# A nanobody against a primase C-terminal domain

Let's begin with a tryptophan. It sits in a loop of our target, a DNA primase/nucleoside triphosphatase C-terminal domain-containing protein from Gammaproteobacteria, and our starting nanobody gathers hydrophobic side chains around its ring.

Here is the target: MPNPLKVLDHSFKSQMEAEQFFYGIRDKYLAIGGDIKDSADFDLLCELYVKYCEYTDWPLPASPIAFYTRNISRGVGPKGGTTQGFVVKFNNGSEQEFSAKRAIRALASR

And here is the starting nanobody: EVQLVESGGGLVQPGGSLTLSCAASGSTISNYVLAWYRQAPGKKRELVAGINRKGAANYMDSVKGRFTISRDNAKNSVYLQMNSLRAEDTAVYYCAALDLSSDYDDDDYWGQGTLVTVSS

The predicted pose of the binder on its target:
């Protein structure tokens, strides 16, 4: 079932549409490297992550200041291996990997 | 697959302390975000504290300065030190291992819970 959602001024008709959009951002920065900050891409990711934390009752450890992308190792077993994802950087020096798909699902379910 | 077993719950007076432990088996927890949640009667389950793979911790506001989460990857365990306990801390406490980088919730694991009662 399509679940529309909105991130800032971007409206998405479905979770898949939102995933394709944010995967586009991920793939861009996997190619060029570096931090995602001081940009429209940062603003979109920041809203996504902050709302994701809000909707899952996960306290932000500090304010997000940048994002980056990387390959992320997962556990072992049939679902193990490496995936590509975002990492949020906080102004207290800590970082956290997160799934854009899980974040989008959380927003779409509200 | 990870199995989580909490221990250390019990009855304690206000102002007292308890240490909760959560032992994992089946797989290593080193790649998971570890968390303690709690659920009081008639209330929603809420996050108490989390600790990421690198040891960075976050806490709900009402427990900051009183509770400390820690992890010991070599012992495949996560802990919650609870000091200055209050009546409102009374709840069933659940340990969780969360793969927040996974696109799917079925890579998350939960314990059965341990009861903490703070009563004079």
């Amino acid at each position: 079932m399509p679940n529309p959602l909105k991130v800032l001024d971007h409206s998405f008709k479905s979770q898949m549409e939102a995933e394709q959009f944010f995967y586009g951002i991920r793939d861009k920065y996997l190619a060029i490297g570096g931090d995602i900050k001081d940009s429209a891409d940062f603003d979109l990711l920041c809203e996504l992550y902050v709302k994701y934390c809000e909707y899952t009752d996960w306290p932000l450890p500090a304010s997000p200041i940048a994002f980056y992308t990387r390959n992320i190792s997962r556990g072992v077993g049939p679902k193990g291996g490496t995936t590509q994802g975002f990492v949020v950087k906080f102004n207290n020096g800590s970082e956290q990997e997160f799934s854009a798909k899980r974040a989008i699902r959380a927003l779409a379910s509200r | 697959e990870v199995q989580l077993v909490e221990s250390g719950g019990g009855l304690v007076q206000p102002g007292g302390s308890l240490t909760l432990s959560c032992a994992a088996s089946g797989s290593t927890i080193s790649n998971y975000v570890l968390a303690w949640y709690r659920q009081a009667p008639g209330k929603k389950r809420e996050l108490v504290a989390g600790i990421n793979r690198k040891g960075a911790a976050n806490y709900m506001d009402s427990v900051k300065g009183r509770f400390t989460i820690s992890r010991d990857n070599a012992k495949n365990s996560v802990y919650l030190q609870m000091n200055s306990l209050r009546a409102e801390d009374t709840a069933v406490y659940y340990c969780a291992a969360l793969d927040l980088s996974s696109d799917y919730d079925d890579d998350d694991y939960w314990g059965q819970g341990t009861l903490v009662t703070v009563s004079s």

Numbering runs sequentially along each chain, without an antibody scheme. Every structure and every change in binding you will meet is computed, not measured.

That tryptophan is the target's W58, touched by the binder's V33, A35, L47, N58 and L98. Nearby, CDR2 meets a target strand at E95 to E97, while the aspartate-rich CDR3 faces the target's basic R74, K79, K101, R102 and R105. Each design is built on the best one so far, which I'll call the current lead, and compared with it.

## CDR3 against the target's I72

We start with S101A in CDR3, and predicted binding is much stronger. Serine and alanine both rest against the target's I72, so dropping a hydroxyl probably suits this nonpolar neighbour. Elsewhere, CDR1's N31 and Y32 gain hydrogen bonds to the target backbone at R74 and V76, though the binder's A35 leaves the tryptophan. This becomes the current lead.

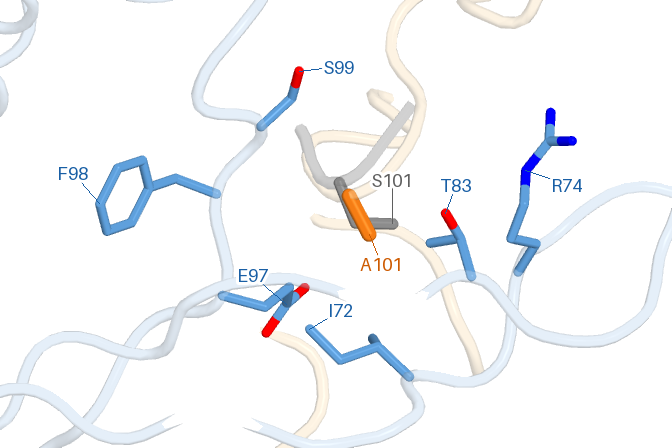
S101A near the target's I72, R74 and E97, with the old side chain gray, the new one orange and target residues blue. Each close-up shows one of several predicted models, with close polar atoms joined by dashes; the text counts only contacts that most of the models share.

## CDR1, the tryptophan and the loop at the target's G75

With V33I in CDR1, predicted binding is much weaker. Valine touches the target's W58; isoleucine also reaches its Q96, while the binder's N31, Y32 and R53 lose hydrogen bonds to the target backbone. The extra carbon may push these loops out of position, at a cost that new polar contacts in CDR3 don't repay.

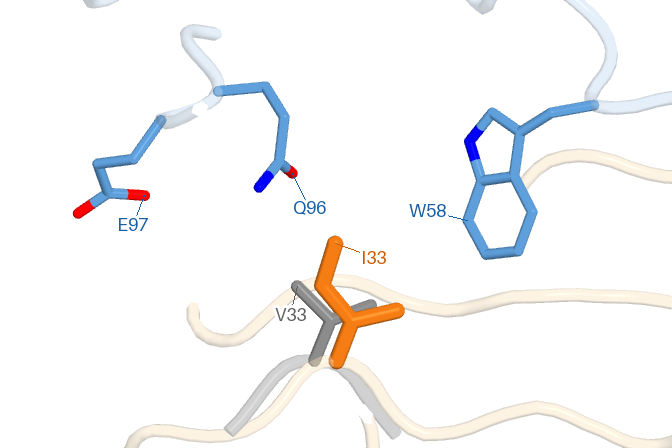
V33I beside the target's W58, Q96 and E97.

A35L, also in CDR1, is predicted to be severely damaging. The alanine has no stable target contact in the current lead, and the leucine variant cannot be placed reliably. Crowding is possible, but we have no contacts to confirm it.

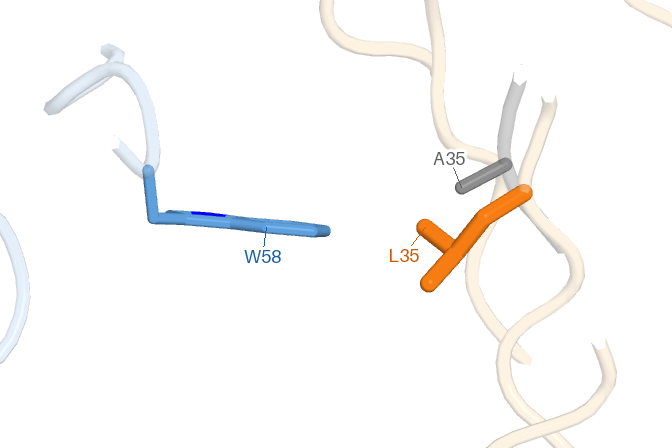
A35L with the target's W58.

Next is Y32M, for which predicted binding is weaker. Tyrosine lies against the target's G75 and hydrogen-bonds to the backbone of V76. Methionine touches V76 without that bond, and the binder's N31 and R53 lose their bonds to the target backbone too. The tyrosine seems to steady this whole edge.

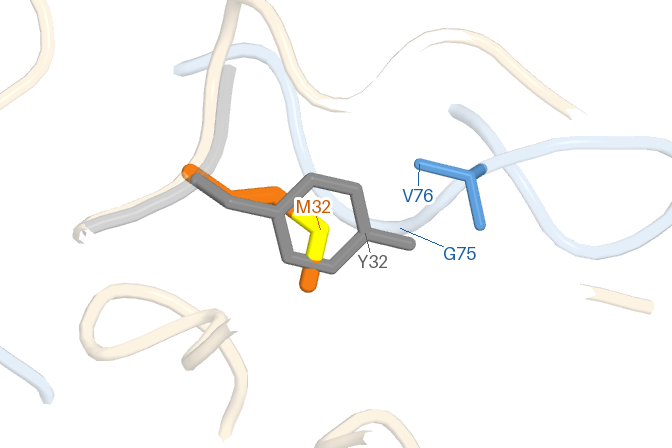
Y32M next to the target's G75 and V76.

Pair Y32M with L100F in CDR3, and predicted binding is again weaker than the current lead's. Phenylalanine keeps leucine's backbone hydrogen bond with the target's S99 and adds packing against its W58 and Q96. But the losses seen with methionine alone recur, and the added packing apparently fails to offset them. None of these substitutions is kept.

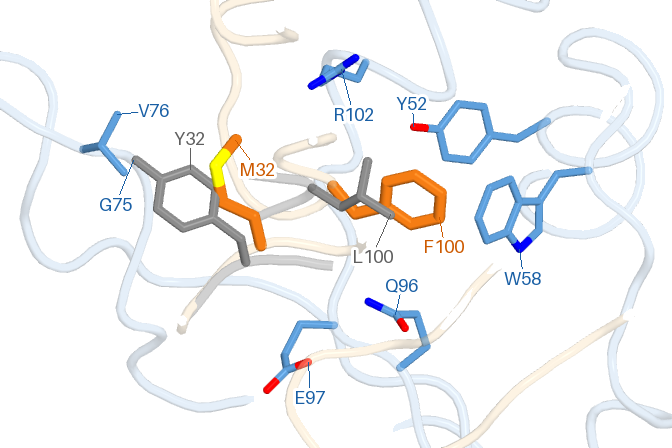
Y32M and L100F among the target's W58, G75, V76 and Q96.

## CDR2, from the strands to the tryptophan

R53S is predicted to be damaging. This CDR2 arginine sits near the like charge of the target's R70, but it forms a salt bridge with E97 and a hydrogen bond to the backbone of S73. Serine makes no lasting contact, and CDR1 loosens too. The arginine's interactions appear to outweigh any repulsion, and it stays.

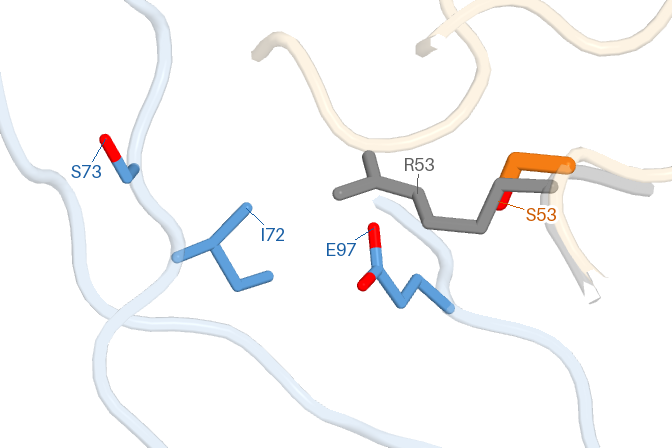
R53S with the target's I72, S73 and E97.

N58V, further along CDR2, is predicted to be advantageous. Asparagine touches the target's W58 and hydrogen-bonds to the backbone of P59. Valine gives up that bond and nestles against W58, P59 and P61, whose rings plausibly prefer a nonpolar partner. The current lead now carries S101A and N58V.

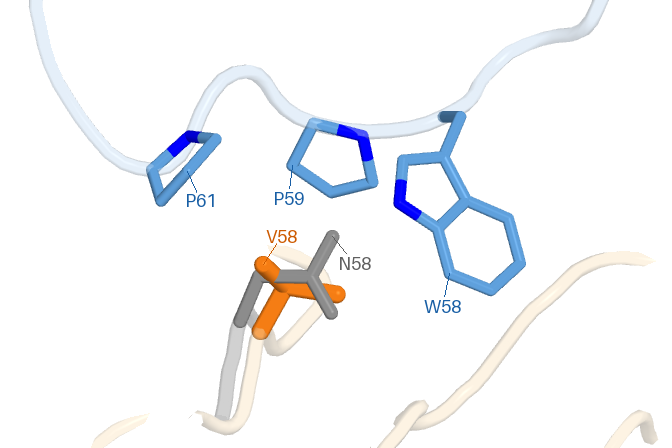
N58V against the target's W58, P59 and P61.

## The charged face and its neighbours

Now take D103F and D106L together in CDR3: predicted binding is far weaker. The binder's D103 hydrogen-bonds to the target's S99, leans on K101 and bonds through its backbone to R105, whereas the binder's D106 has no regular partner. The variant has no trustworthy placement. Removing negative charge opposite a basic surface is a likely cost, though we can't divide the blame.

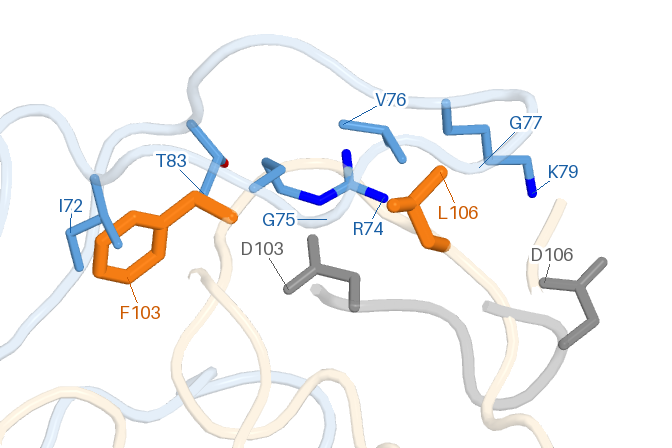
D103F and D106L, laid onto the earlier design's pose, near the target's R74, V76 and K79.

D103Q with D107E is predicted to be very damaging as well. Glutamine still touches the target's K101, but bonds to its Y23 instead of S99 and R105. Glutamate preserves the salt bridge to the target's R74 and also contacts K79. I suspect position 103, altered in both designs, but neither isolates it.

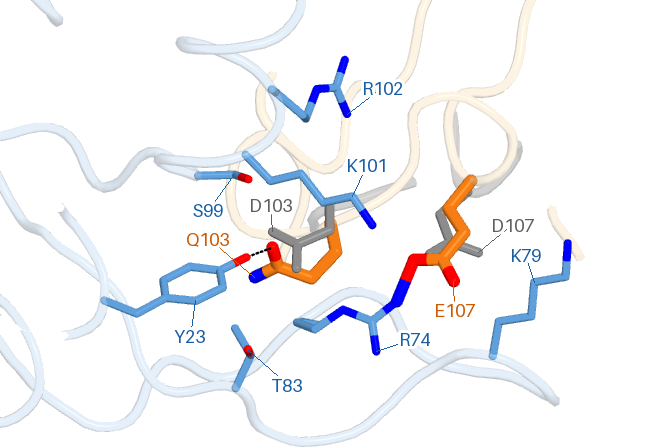
D103Q and D107E with the target's Y23, R74, K79, S99 and K101.

For R53L in CDR2 with D105I in CDR3, predicted binding is weaker. Leucine, like serine before it, loses the target's E97 and S73, and CDR1 sheds contacts. Position 105 only grazes the target before and after, so the missing arginine is the likelier cause. The current lead stands.

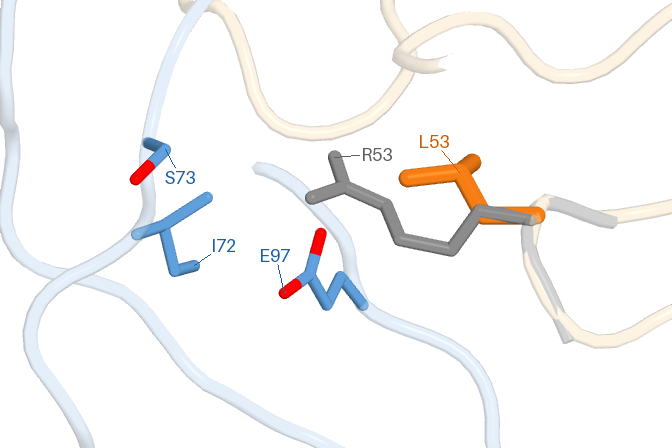
R53L near the target's I72, S73 and E97.

For V33T in CDR1 with D106E in CDR3, predicted binding is stronger. Threonine touches the target's W58 as valine does, without isoleucine's added bulk. Neither acid at 106 holds a steady contact, but the binder's neighbouring D105 gains salt bridges to the target's R102 and R105. Those may help, although they also appear with V33I, so they can't be the whole explanation. We can't credit either substitution alone, and both join the current lead.

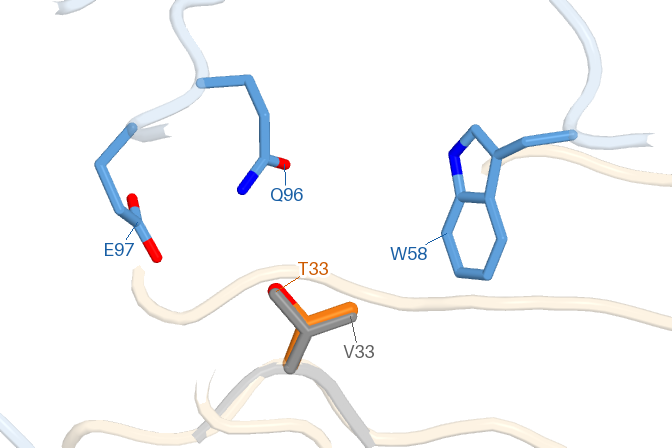
V33T beside the target's W58, Q96 and E97.

The CDR3 pair S102D and D108L is predicted to be strongly damaging. Aspartate at 102 adds a salt bridge to the target's R74 but lacks serine's backbone bond to the target's R102, and leucine at 108 forfeits a salt bridge to that same R102. Packing by the binder's N31, Y32 and L98 is also lost, which suggests the disturbance spreads across the interface.

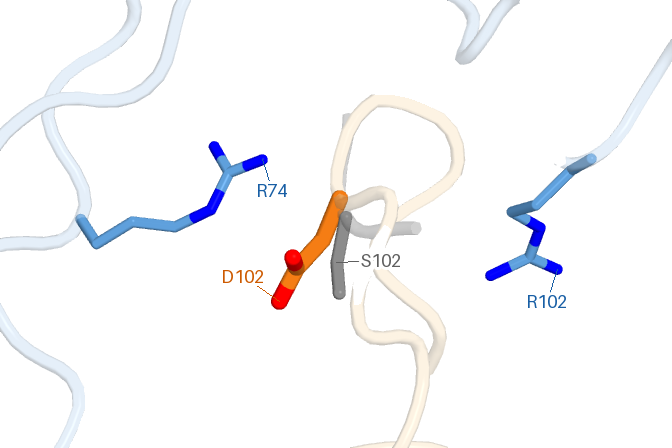
S102D with the target's R74 and R102.

Y104T in CDR3 is predicted to be tolerated, with little change. Tyrosine bonds to the target's R102 through its backbone, while threonine merely brushes that arginine. Neighbouring polar contacts also disappear, so the contacts don't explain why so little happens. We keep the tyrosine.

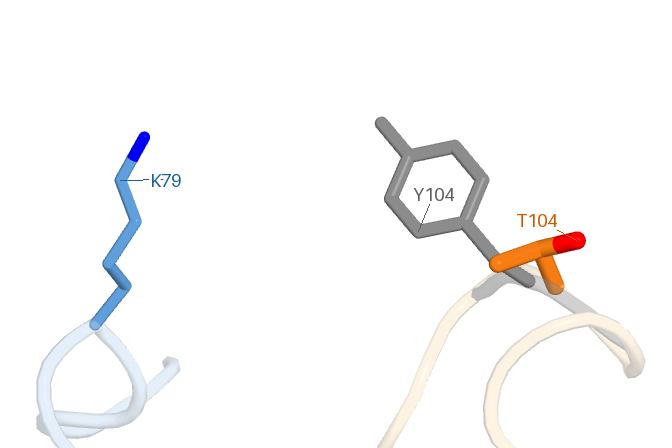
Y104T and the target's K79.

When R53S is combined with D105E, predicted binding is weaker. Serine again lets go of the target's E97 and S73. Glutamate keeps aspartate's charge yet only skims the target's R102 and R105, losing the salt bridges. Since R53S is unfavourable by itself, the glutamate's share remains uncertain.

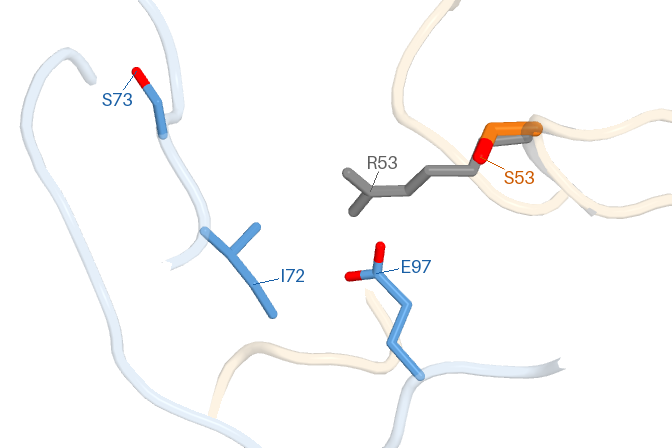
R53S alongside the target's I72, S73 and E97.

## The middle of CDR3 and the edge of CDR2

With A101V and S102P, predicted binding is much weaker. Alanine's contact with the target's I72 gives way to valine's with R74 and T83. Proline abandons serine's partners, the target's R74 and R102, for Q84, G85 and S99. Added bulk, a stiffer backbone or both seem to reseat CDR3, and CDR1 loses packing as well.

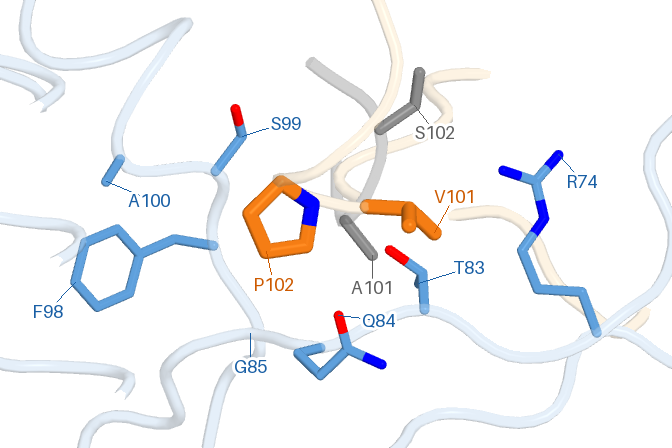
A101V and S102P, with the old binder laid onto the new pose, near the target's R74, T83, Q84, G85 and S99.

Y104D leaves predicted binding about the same. Aspartate retains the backbone hydrogen bond to the target's R102, although the binder's D105 loses its salt bridge there. Together with the threonine result, this suggests the ring at 104 contributes little. The current lead is unchanged.

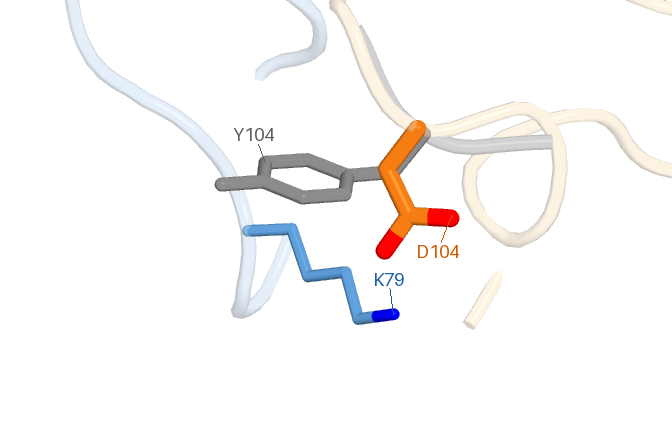
Y104D and the target's K79.

Y59A in CDR2 is predicted to be tolerated, with no clear gain or loss. Either residue makes only glancing contact with the target's P59, as you would expect of a peripheral position. New contacts elsewhere, including a salt bridge from the binder's K44 to the target's D57, bring no evident benefit, and the substitution is not carried forward.

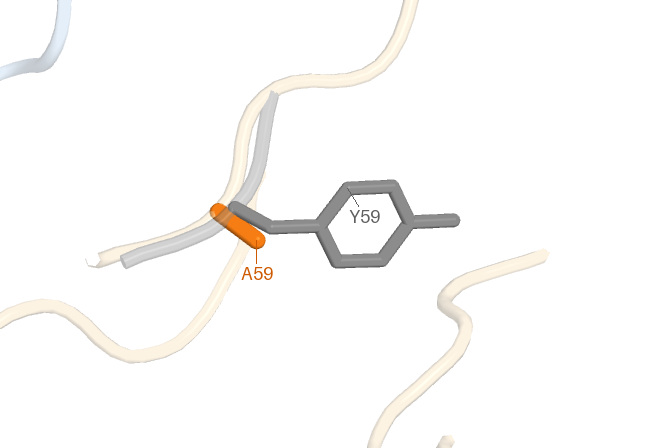
Y59A, with no target residue close enough to be drawn.

## The interface as a whole

The best design overall carries V33T, N58V, S101A and D106E. Its interface is modelled with confidence, and its predicted binding is much stronger than the starting nanobody's.

Here is its sequence: EVQLVESGGGLVQPGGSLTLSCAASGSTISNYTLAWYRQAPGKKRELVAGINRKGAAVYMDSVKGRFTISRDNAKNSVYLQMNSLRAEDTAVYYCAALDLASDYDEDDYWGQGTLVTVSS

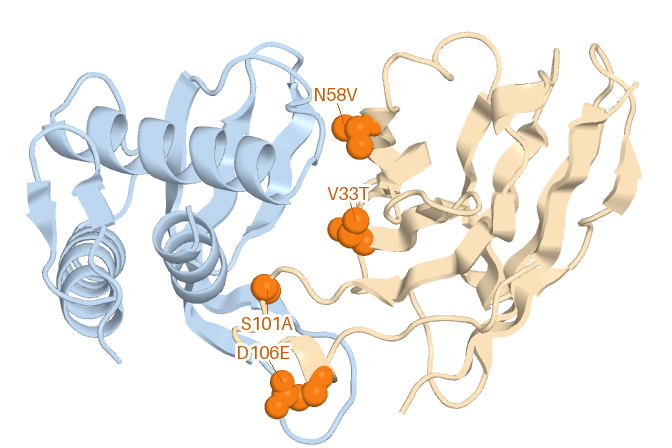
The final complex, with the target pale blue, the binder pale orange and side chains that differ from the start as orange spheres.

So what does this target want? At its nonpolar spots, the predictions favor compact binder side chains: alanine at 101 against the target's I72, and valine at 58 against its W58, P59 and P61. The binder's L47, L98 and a valine-sized residue at 33 complete the tryptophan's surroundings, with threonine at 33 favored in the company of D106E.

Along the polar surface, they favor keeping the binder's Y32 against the target's G75 loop, and its R53 paired with the target's E97. They also favor an acidic CDR3, with aspartates at 103, 105, 107 and 108 facing the basic patch, although that evidence comes from paired substitutions. Binder positions 59 and 104 look permissive.

What the predictions advise against is extra bulk at binder positions 33 and 35, removing the arginine at 53, remodelling the small residues at 101 and 102, and trading CDR3's acids for hydrophobic side chains.